# Reshaping a nanobody's interface with a pyrin domain protein

The target is a pyrin domain-containing protein from Metatheria, the marsupial lineage, and the binder is a 115-residue nanobody. Every structure and outcome here is computed, so binding is a model's prediction and has not been measured.

Target sequence: KSKTPVAMDQHLTSSLDELVEHELRKFKRKLYHIALKKCYKPIPWGKLEPAHCDDLAQMLVKYYGEKYALEVTLKVLKAIHQQDVADMLLKKIQQGESGLGLSLSP

Starting nanobody: QVQLQESGGGLVQAGGSLRLSCAASGSTISGNRVTWYRQAPGKQREWVATMFRKGSLYYASSVEGRFTLSRDNAKNTVYLQMNSLKPEDTAVYYCNLALPSAPYWGQGTQVTVSS

Residues are numbered sequentially along each chain, without an antibody numbering scheme.

The starting design sits against a largely helical, acid-rich surface. In CDR1, R33 forms salt bridges with target E23 and D84 and hydrogen bonds to Q82 and the E18 backbone. The nanobody's T35 and T50 also hydrogen bond to D84, while framework W47 rests against target D84 and D87.

In CDR2, F52 lies across target E18, D84, V85 and M88, and R53 engages E18 and the D17 backbone. Y58 leans on target M88, K91 and K92, and that K91 also meets the nanobody's Y59 backbone and framework E64. CDR3 rests P103 against target H22.

Each mutant is built on the working design, the best so far, and compared with it. All substitutions are in the nanobody.

## 1. F52L + P100G

F52 covers target E18, D84, V85 and M88, while P100 in CDR3 only grazes V20 and H22. Modeled together, these substitutions appear to impair binding.

L52 keeps target E18 and M88 but loses D84 and V85, and G100 remains peripheral. Leucine may fit poorly, or glycine may loosen the loop; this pair cannot separate the two.

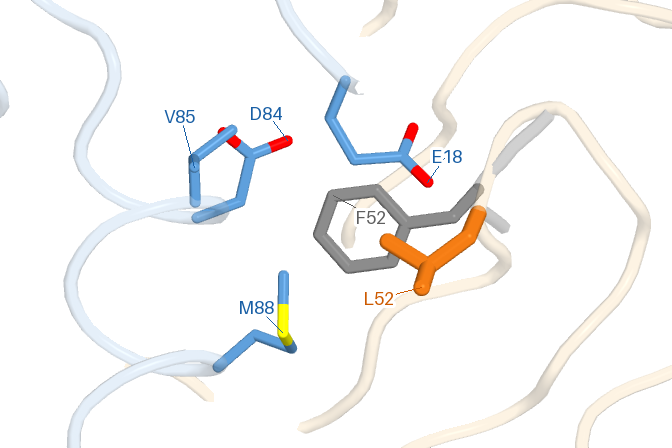
F52L beside target E18, D84, V85 and M88, with the old side chain gray, the new one orange and target residues blue. These views use one predicted model apiece and draw its polar contacts as dashes; the text follows the consensus of the predictions, so the two can differ.

## 2. F52Y

This adds a hydroxyl to the ring lying between target E18 and M88. Tyrosine seems strongly unfavorable to predicted binding.

The model cannot place this mutant reliably, so there are no contacts to read. Perhaps the site has no room for a longer ring.

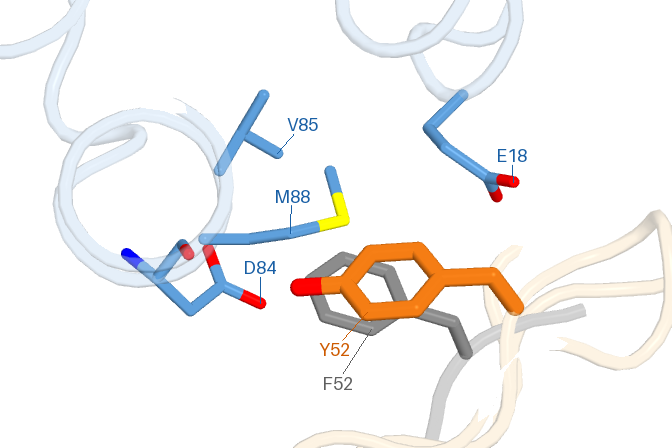
F52Y with target E18, D84, V85 and M88.

## 3. L99A

L99, in CDR3, just brushes target V20 and H22. The alanine mutant's predicted affinity probably stays level with the working design's.

A99 brushes the same residues, suggesting that leucine's extra carbons contribute little.

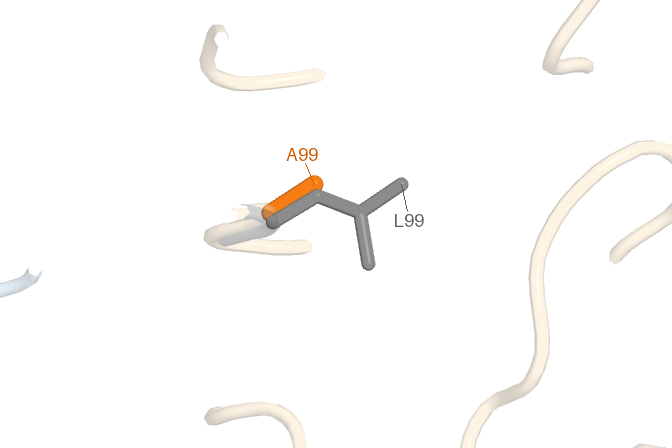
L99A, with no target residue near enough to draw.

## 4. Y58Q

Y58 lays its ring against target M88, K91 and K92. With glutamine there, the nanobody's modeled hold is essentially unchanged.

Q58 meets target D87 instead, and neighboring Y59 loses its backbone hydrogen bond to K91. This edge of the interface appears to accept more than one arrangement.

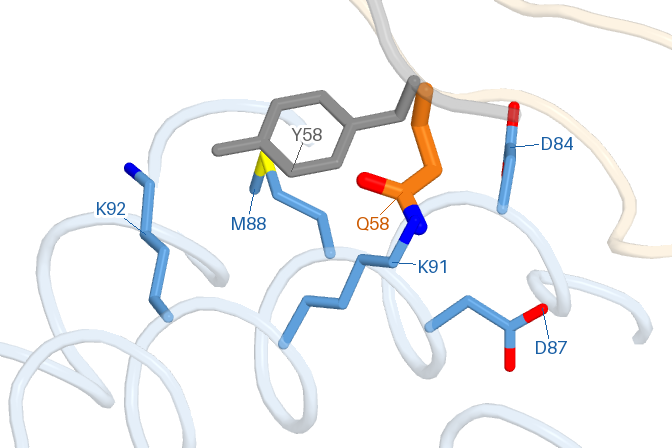
Y58Q with target D84, D87, M88, K91 and K92.

## 5. F52Y + K54Q

F52 contacts target E18, D84, V85 and M88, and its CDR2 neighbor K54 skims D17 and E18. Relative to the working design, the pair makes the predicted interaction much weaker.

No dependable pose emerges. F52Y behaves this way alone, so it is a sufficient explanation, and K54Q offers no evident rescue.

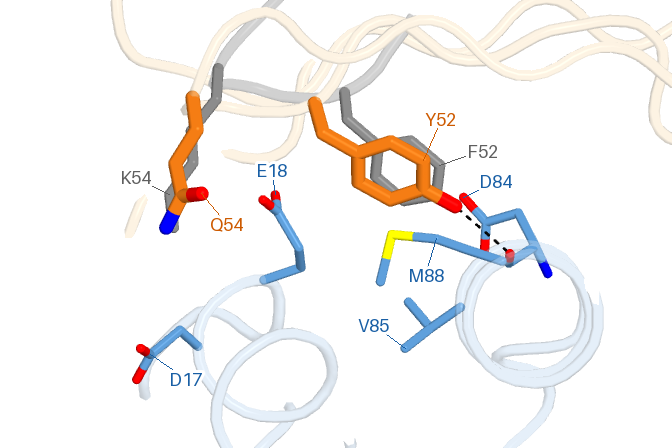
F52Y + K54Q with target D17, E18, D84, V85 and M88.

## 6. T50L

T50 hydrogen bonds to target D84, which leucine's side chain cannot do. The prediction for this mutant is reduced binding.

L50 presses against target D84 and M88. Nearby, W47 and Y58 gain hydrogen bonds to target D87 and K92, and R53 reaches V20, but F52 loses V85. A larger, oily group beside the D84 carboxylate may cost more than the new contacts repay.

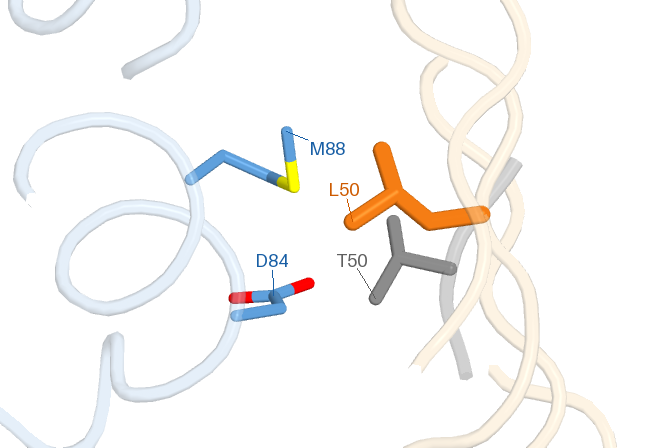
T50L with target D84 and M88.

## 7. R33E

This reverses the charge of the arginine that ties together target E18, E23, Q82 and D84. As modeled, it appears to leave binding about the same.

The nanobody adopts a different pose, however, with E33 forming a salt bridge to target K91. The level outcome therefore says little about whether the original pose can spare its arginine. We stay with R33.

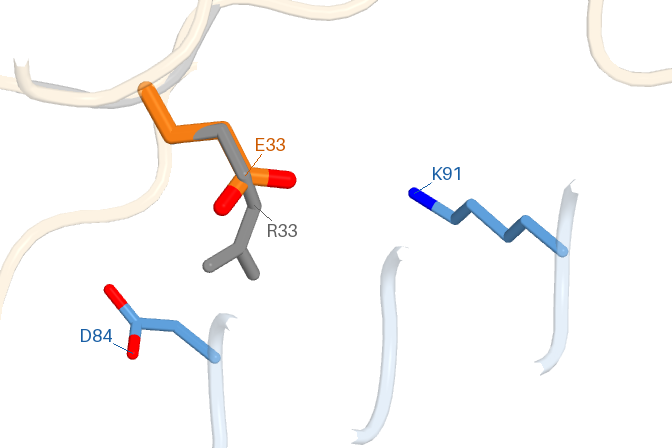
R33E with target D84 and K91, the old binder laid onto the new pose.

## 8. T50R

The small threonine bonded to target D84 becomes a long, positively charged arginine. In the model, this seems unfavorable to binding.

The complex has no trustworthy pose. Arginine complements aspartate in charge, but it is plausibly too large here, which would also fit the leucine result.

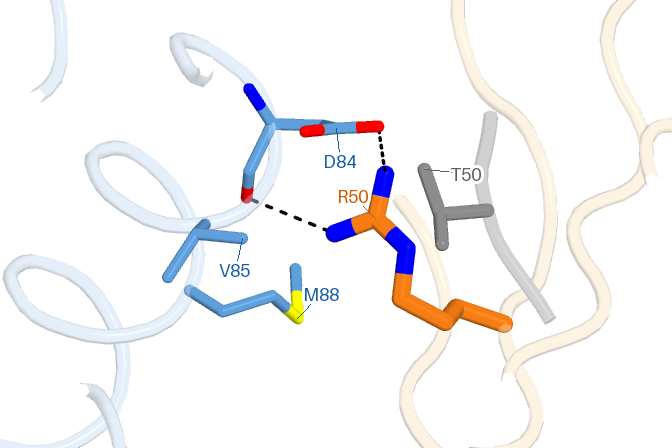
T50R with target D84, V85 and M88.

## 9. P100L + A102N

Both positions are in CDR3, where P100 grazes target V20 and H22 and A102 grazes H22. Predicted affinity probably remains where it was.

Neither new side chain keeps a consistent contact with the target. Their predecessors apparently had little to lose.

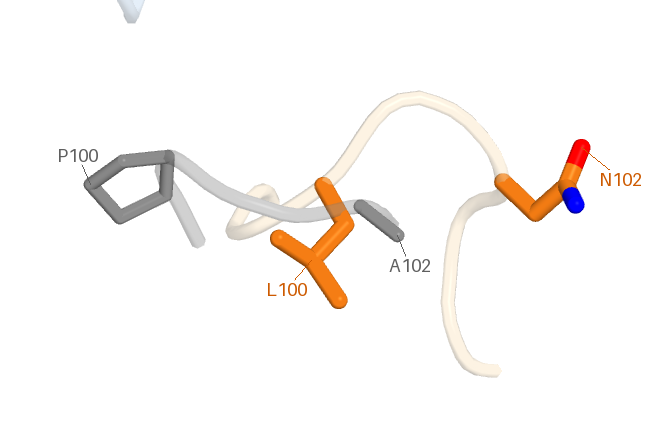
P100L + A102N, the old binder laid onto the new pose, with no target residue near enough to draw.

## 10. L99I

The leucine at the fringe of target V20 and H22 becomes its isomer. With L99I, the computed grip neither tightens nor loosens appreciably.

I99 only brushes target V20. Elsewhere, W47 picks up target Q83 and Y59 loses its bond to K91. As with alanine, the shape at position 99 seems to matter little.

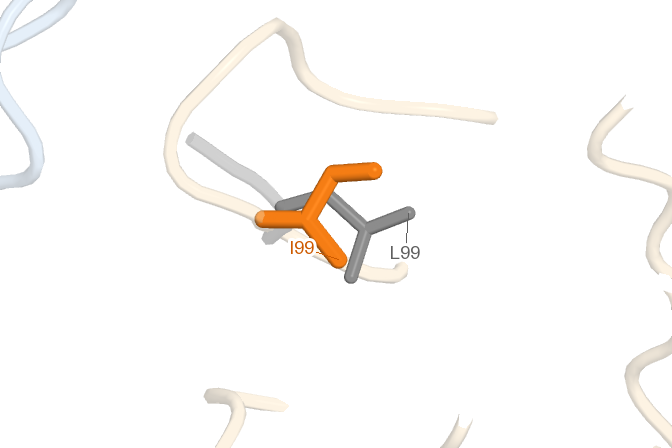
L99I, with no target residue close enough to show.

## 11. Y58L

Leucine replaces the ring resting on target M88, K91 and K92. The predicted interaction is neither stronger nor weaker than the working design's.

L58 touches target D87 and M88. R33 loses its salt bridge and T35 its hydrogen bond to target D84, and W47 leaves D87. The contacts do not explain why these losses cost so little.

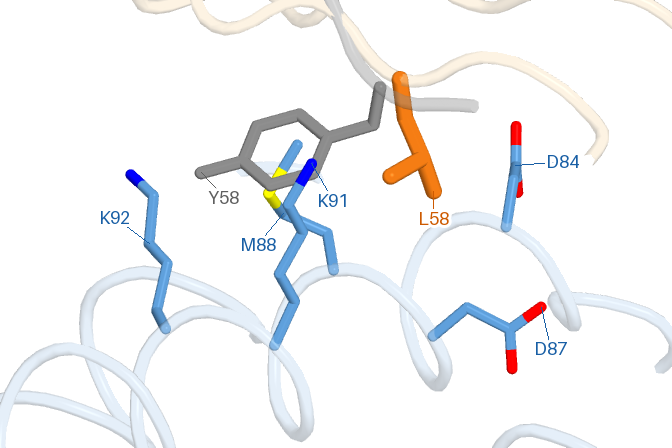
Y58L with target D84, D87, M88, K91 and K92.

## 12. T50R + L99M

T50 bonds to target D84, while L99 lies at the margin near V20 and H22. The model's call for this pair is reduced binding.

The pose is unresolved, as with T50R alone. Since other substitutions at 99 are neutral, arginine is the likelier cause.

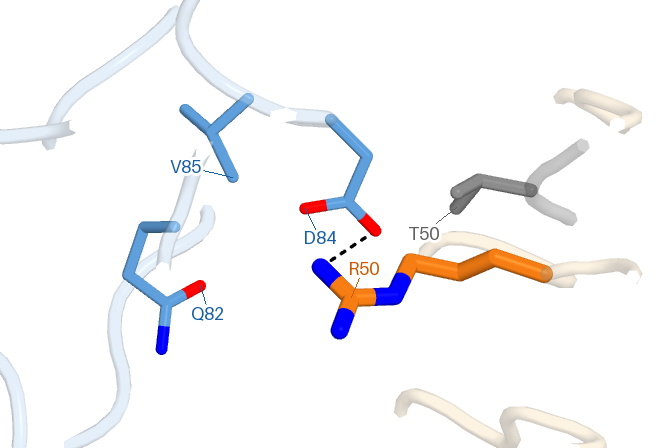
T50R with target Q82, D84 and V85.

## 13. R33E + Y58F

R33 bridges target E23 and D84, and Y58 leans on M88, K91 and K92. Modeling the charge reversal together with the removal of the tyrosine hydroxyl appears to impair binding severely.

The model finds no convincing placement. R33E alone holds level in a different pose, and that alternative may not survive Y58F. This does not tell us how Y58F behaves with arginine retained.

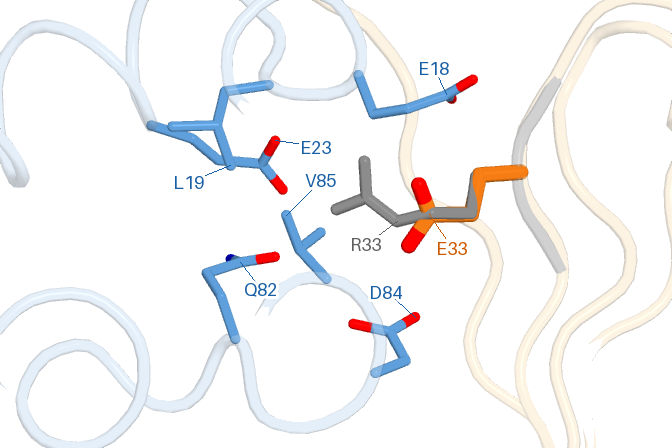
R33E with target E18, L19, E23, Q82, D84 and V85, the mutant laid onto the earlier design's pose.

## 14. S101G

S101, in CDR3, makes only glancing contact with target H22. Removing its side chain seems favorable to predicted binding, and S101G joins the working design.

G101 touches H22 just as lightly, so contacts do not account for the gain. Glycine may let the loop adopt a more comfortable backbone shape.

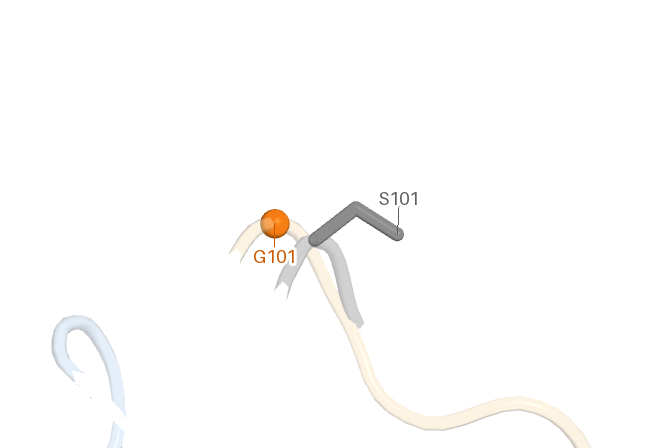
S101G, with no target residue near enough to draw.

## 15. F52D

A short, acidic side chain replaces the ring spanning target E18, D84, V85 and M88. Predicted affinity probably rises above the working design's, and F52D is carried forward.

The pose shifts. D52 touches target M88 and E18, despite sharing the latter's negative charge. R33 gains a salt bridge to target E18 and settles against D84 and V85, while T50 leaves D84 and R53 loses its salt bridge to E18.

One reading is that removing the ring lets R33 nestle among the acids, where its positive charge may also offset the repulsion between D52 and target E18.

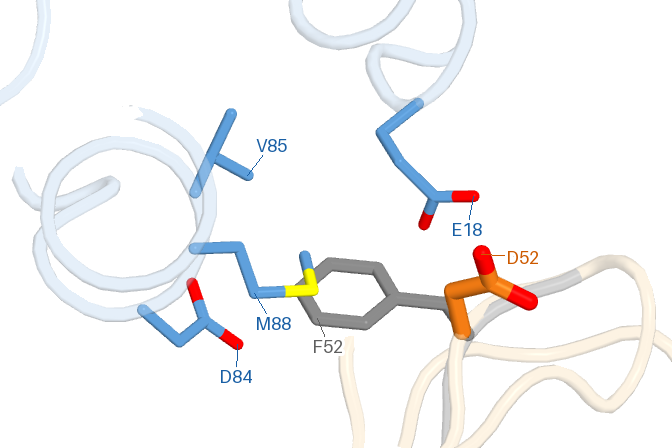
F52D with target E18, D84, V85 and M88.

## 16. D52L

D52 now sits against target E18 and M88, and leucine would remove the clash of like charges. With this substitution, the modeled hold loosens sharply.

L52 touches the same residues, but R33 loses its salt bridge to target E18, and R53 loses backbone hydrogen bonds with D17 and E18. Aspartate therefore seems to help by supporting the neighboring arginines, something leucine does not reproduce.

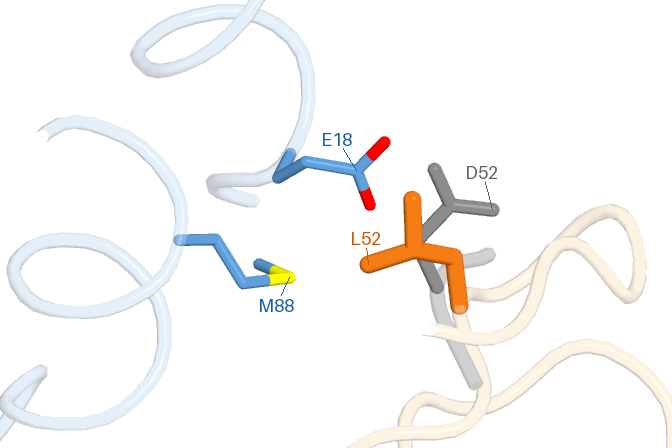
D52L with target E18 and M88.

## 17. Y58F + A98R

In the current pose Y58 rests on target M88 and K92, and A98 in CDR3 hardly reaches E23. The pair makes the predicted interaction stronger, and both substitutions enter the working design.

F58 keeps the tyrosine's contacts, while R98 adds a hydrogen bond to the backbone of target H81. R33 lies closer against target E18 but loses its bond to that residue's backbone and its contact with V85; D52 also eases off E18.

Another arginine plausibly suits this acidic surface, but neither substitution is tested alone, so the credit belongs to the pair.

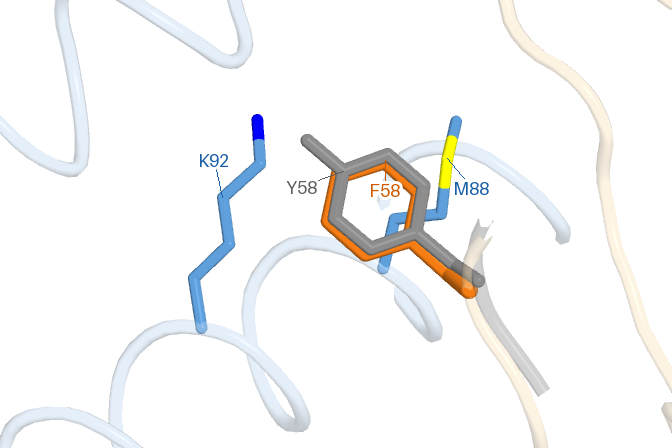
Y58F with target M88 and K92.

## 18. S56T

S56, in CDR2, has no lasting contact with the target. Adding a methyl group is predicted to do essentially nothing to binding.

T56 finds no stable partner either, which probably explains the indifference. The working design keeps serine.

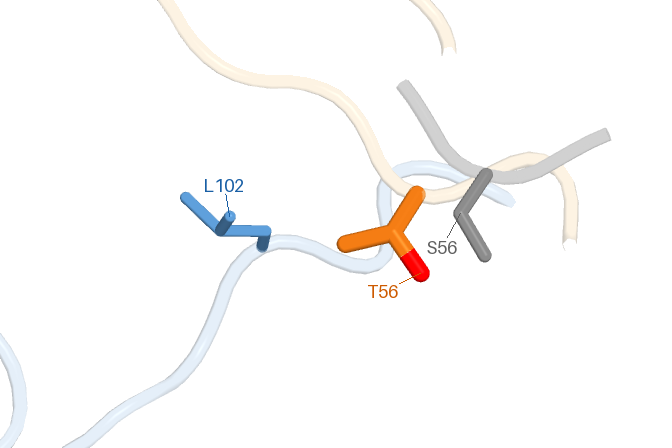
S56T with target L102.

## What this target wants from a binder

The best design is mutant 17, carrying F52D + Y58F + A98R + S101G. Its modeled interface is confident, and its predicted binding is far better than the starting design's.

Final nanobody: QVQLQESGGGLVQAGGSLRLSCAASGSTISGNRVTWYRQAPGKQREWVATMDRKGSLFYASSVEGRFTLSRDNAKNTVYLQMNSLKPEDTAVYYCNLRLPGAPYWGQGTQVTVSS

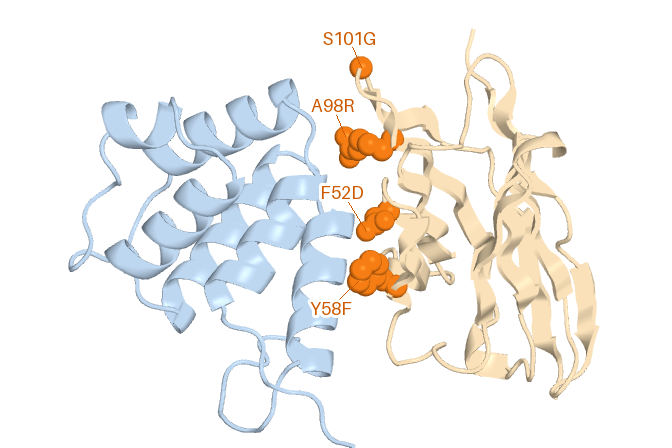
The final complex, with the target pale blue, the binder pale orange and side chains that differ from the start as orange spheres.

The predictions favor arginines that meet the target's acids and exposed backbone. R33 bridges target E18 and D84 and bonds to Q82, R53 holds the D17 and E18 backbone, and R98 reaches the H81 backbone. T35 and W47 complete the contacts around target D84 and D87.

Beside target M88, the model prefers compact, polar side chains: threonine at nanobody position 50 and aspartate at 52. F58 covers target M88 and K92, though position 58 tolerates glutamine and leucine in the starting design. Target K91 is held by the nanobody's Y59 backbone, S61 and E64. In CDR3, glycine is favored at 101, while 99, 100 and 102 seem permissive.

The predictions argue against leucine or arginine at 50, tyrosine or leucine at 52, and charge reversal at 33, which either changes the pose or, alongside Y58F, leaves no reliable one. Here, a side chain appears to matter as much for how it positions its neighbors as for what it touches.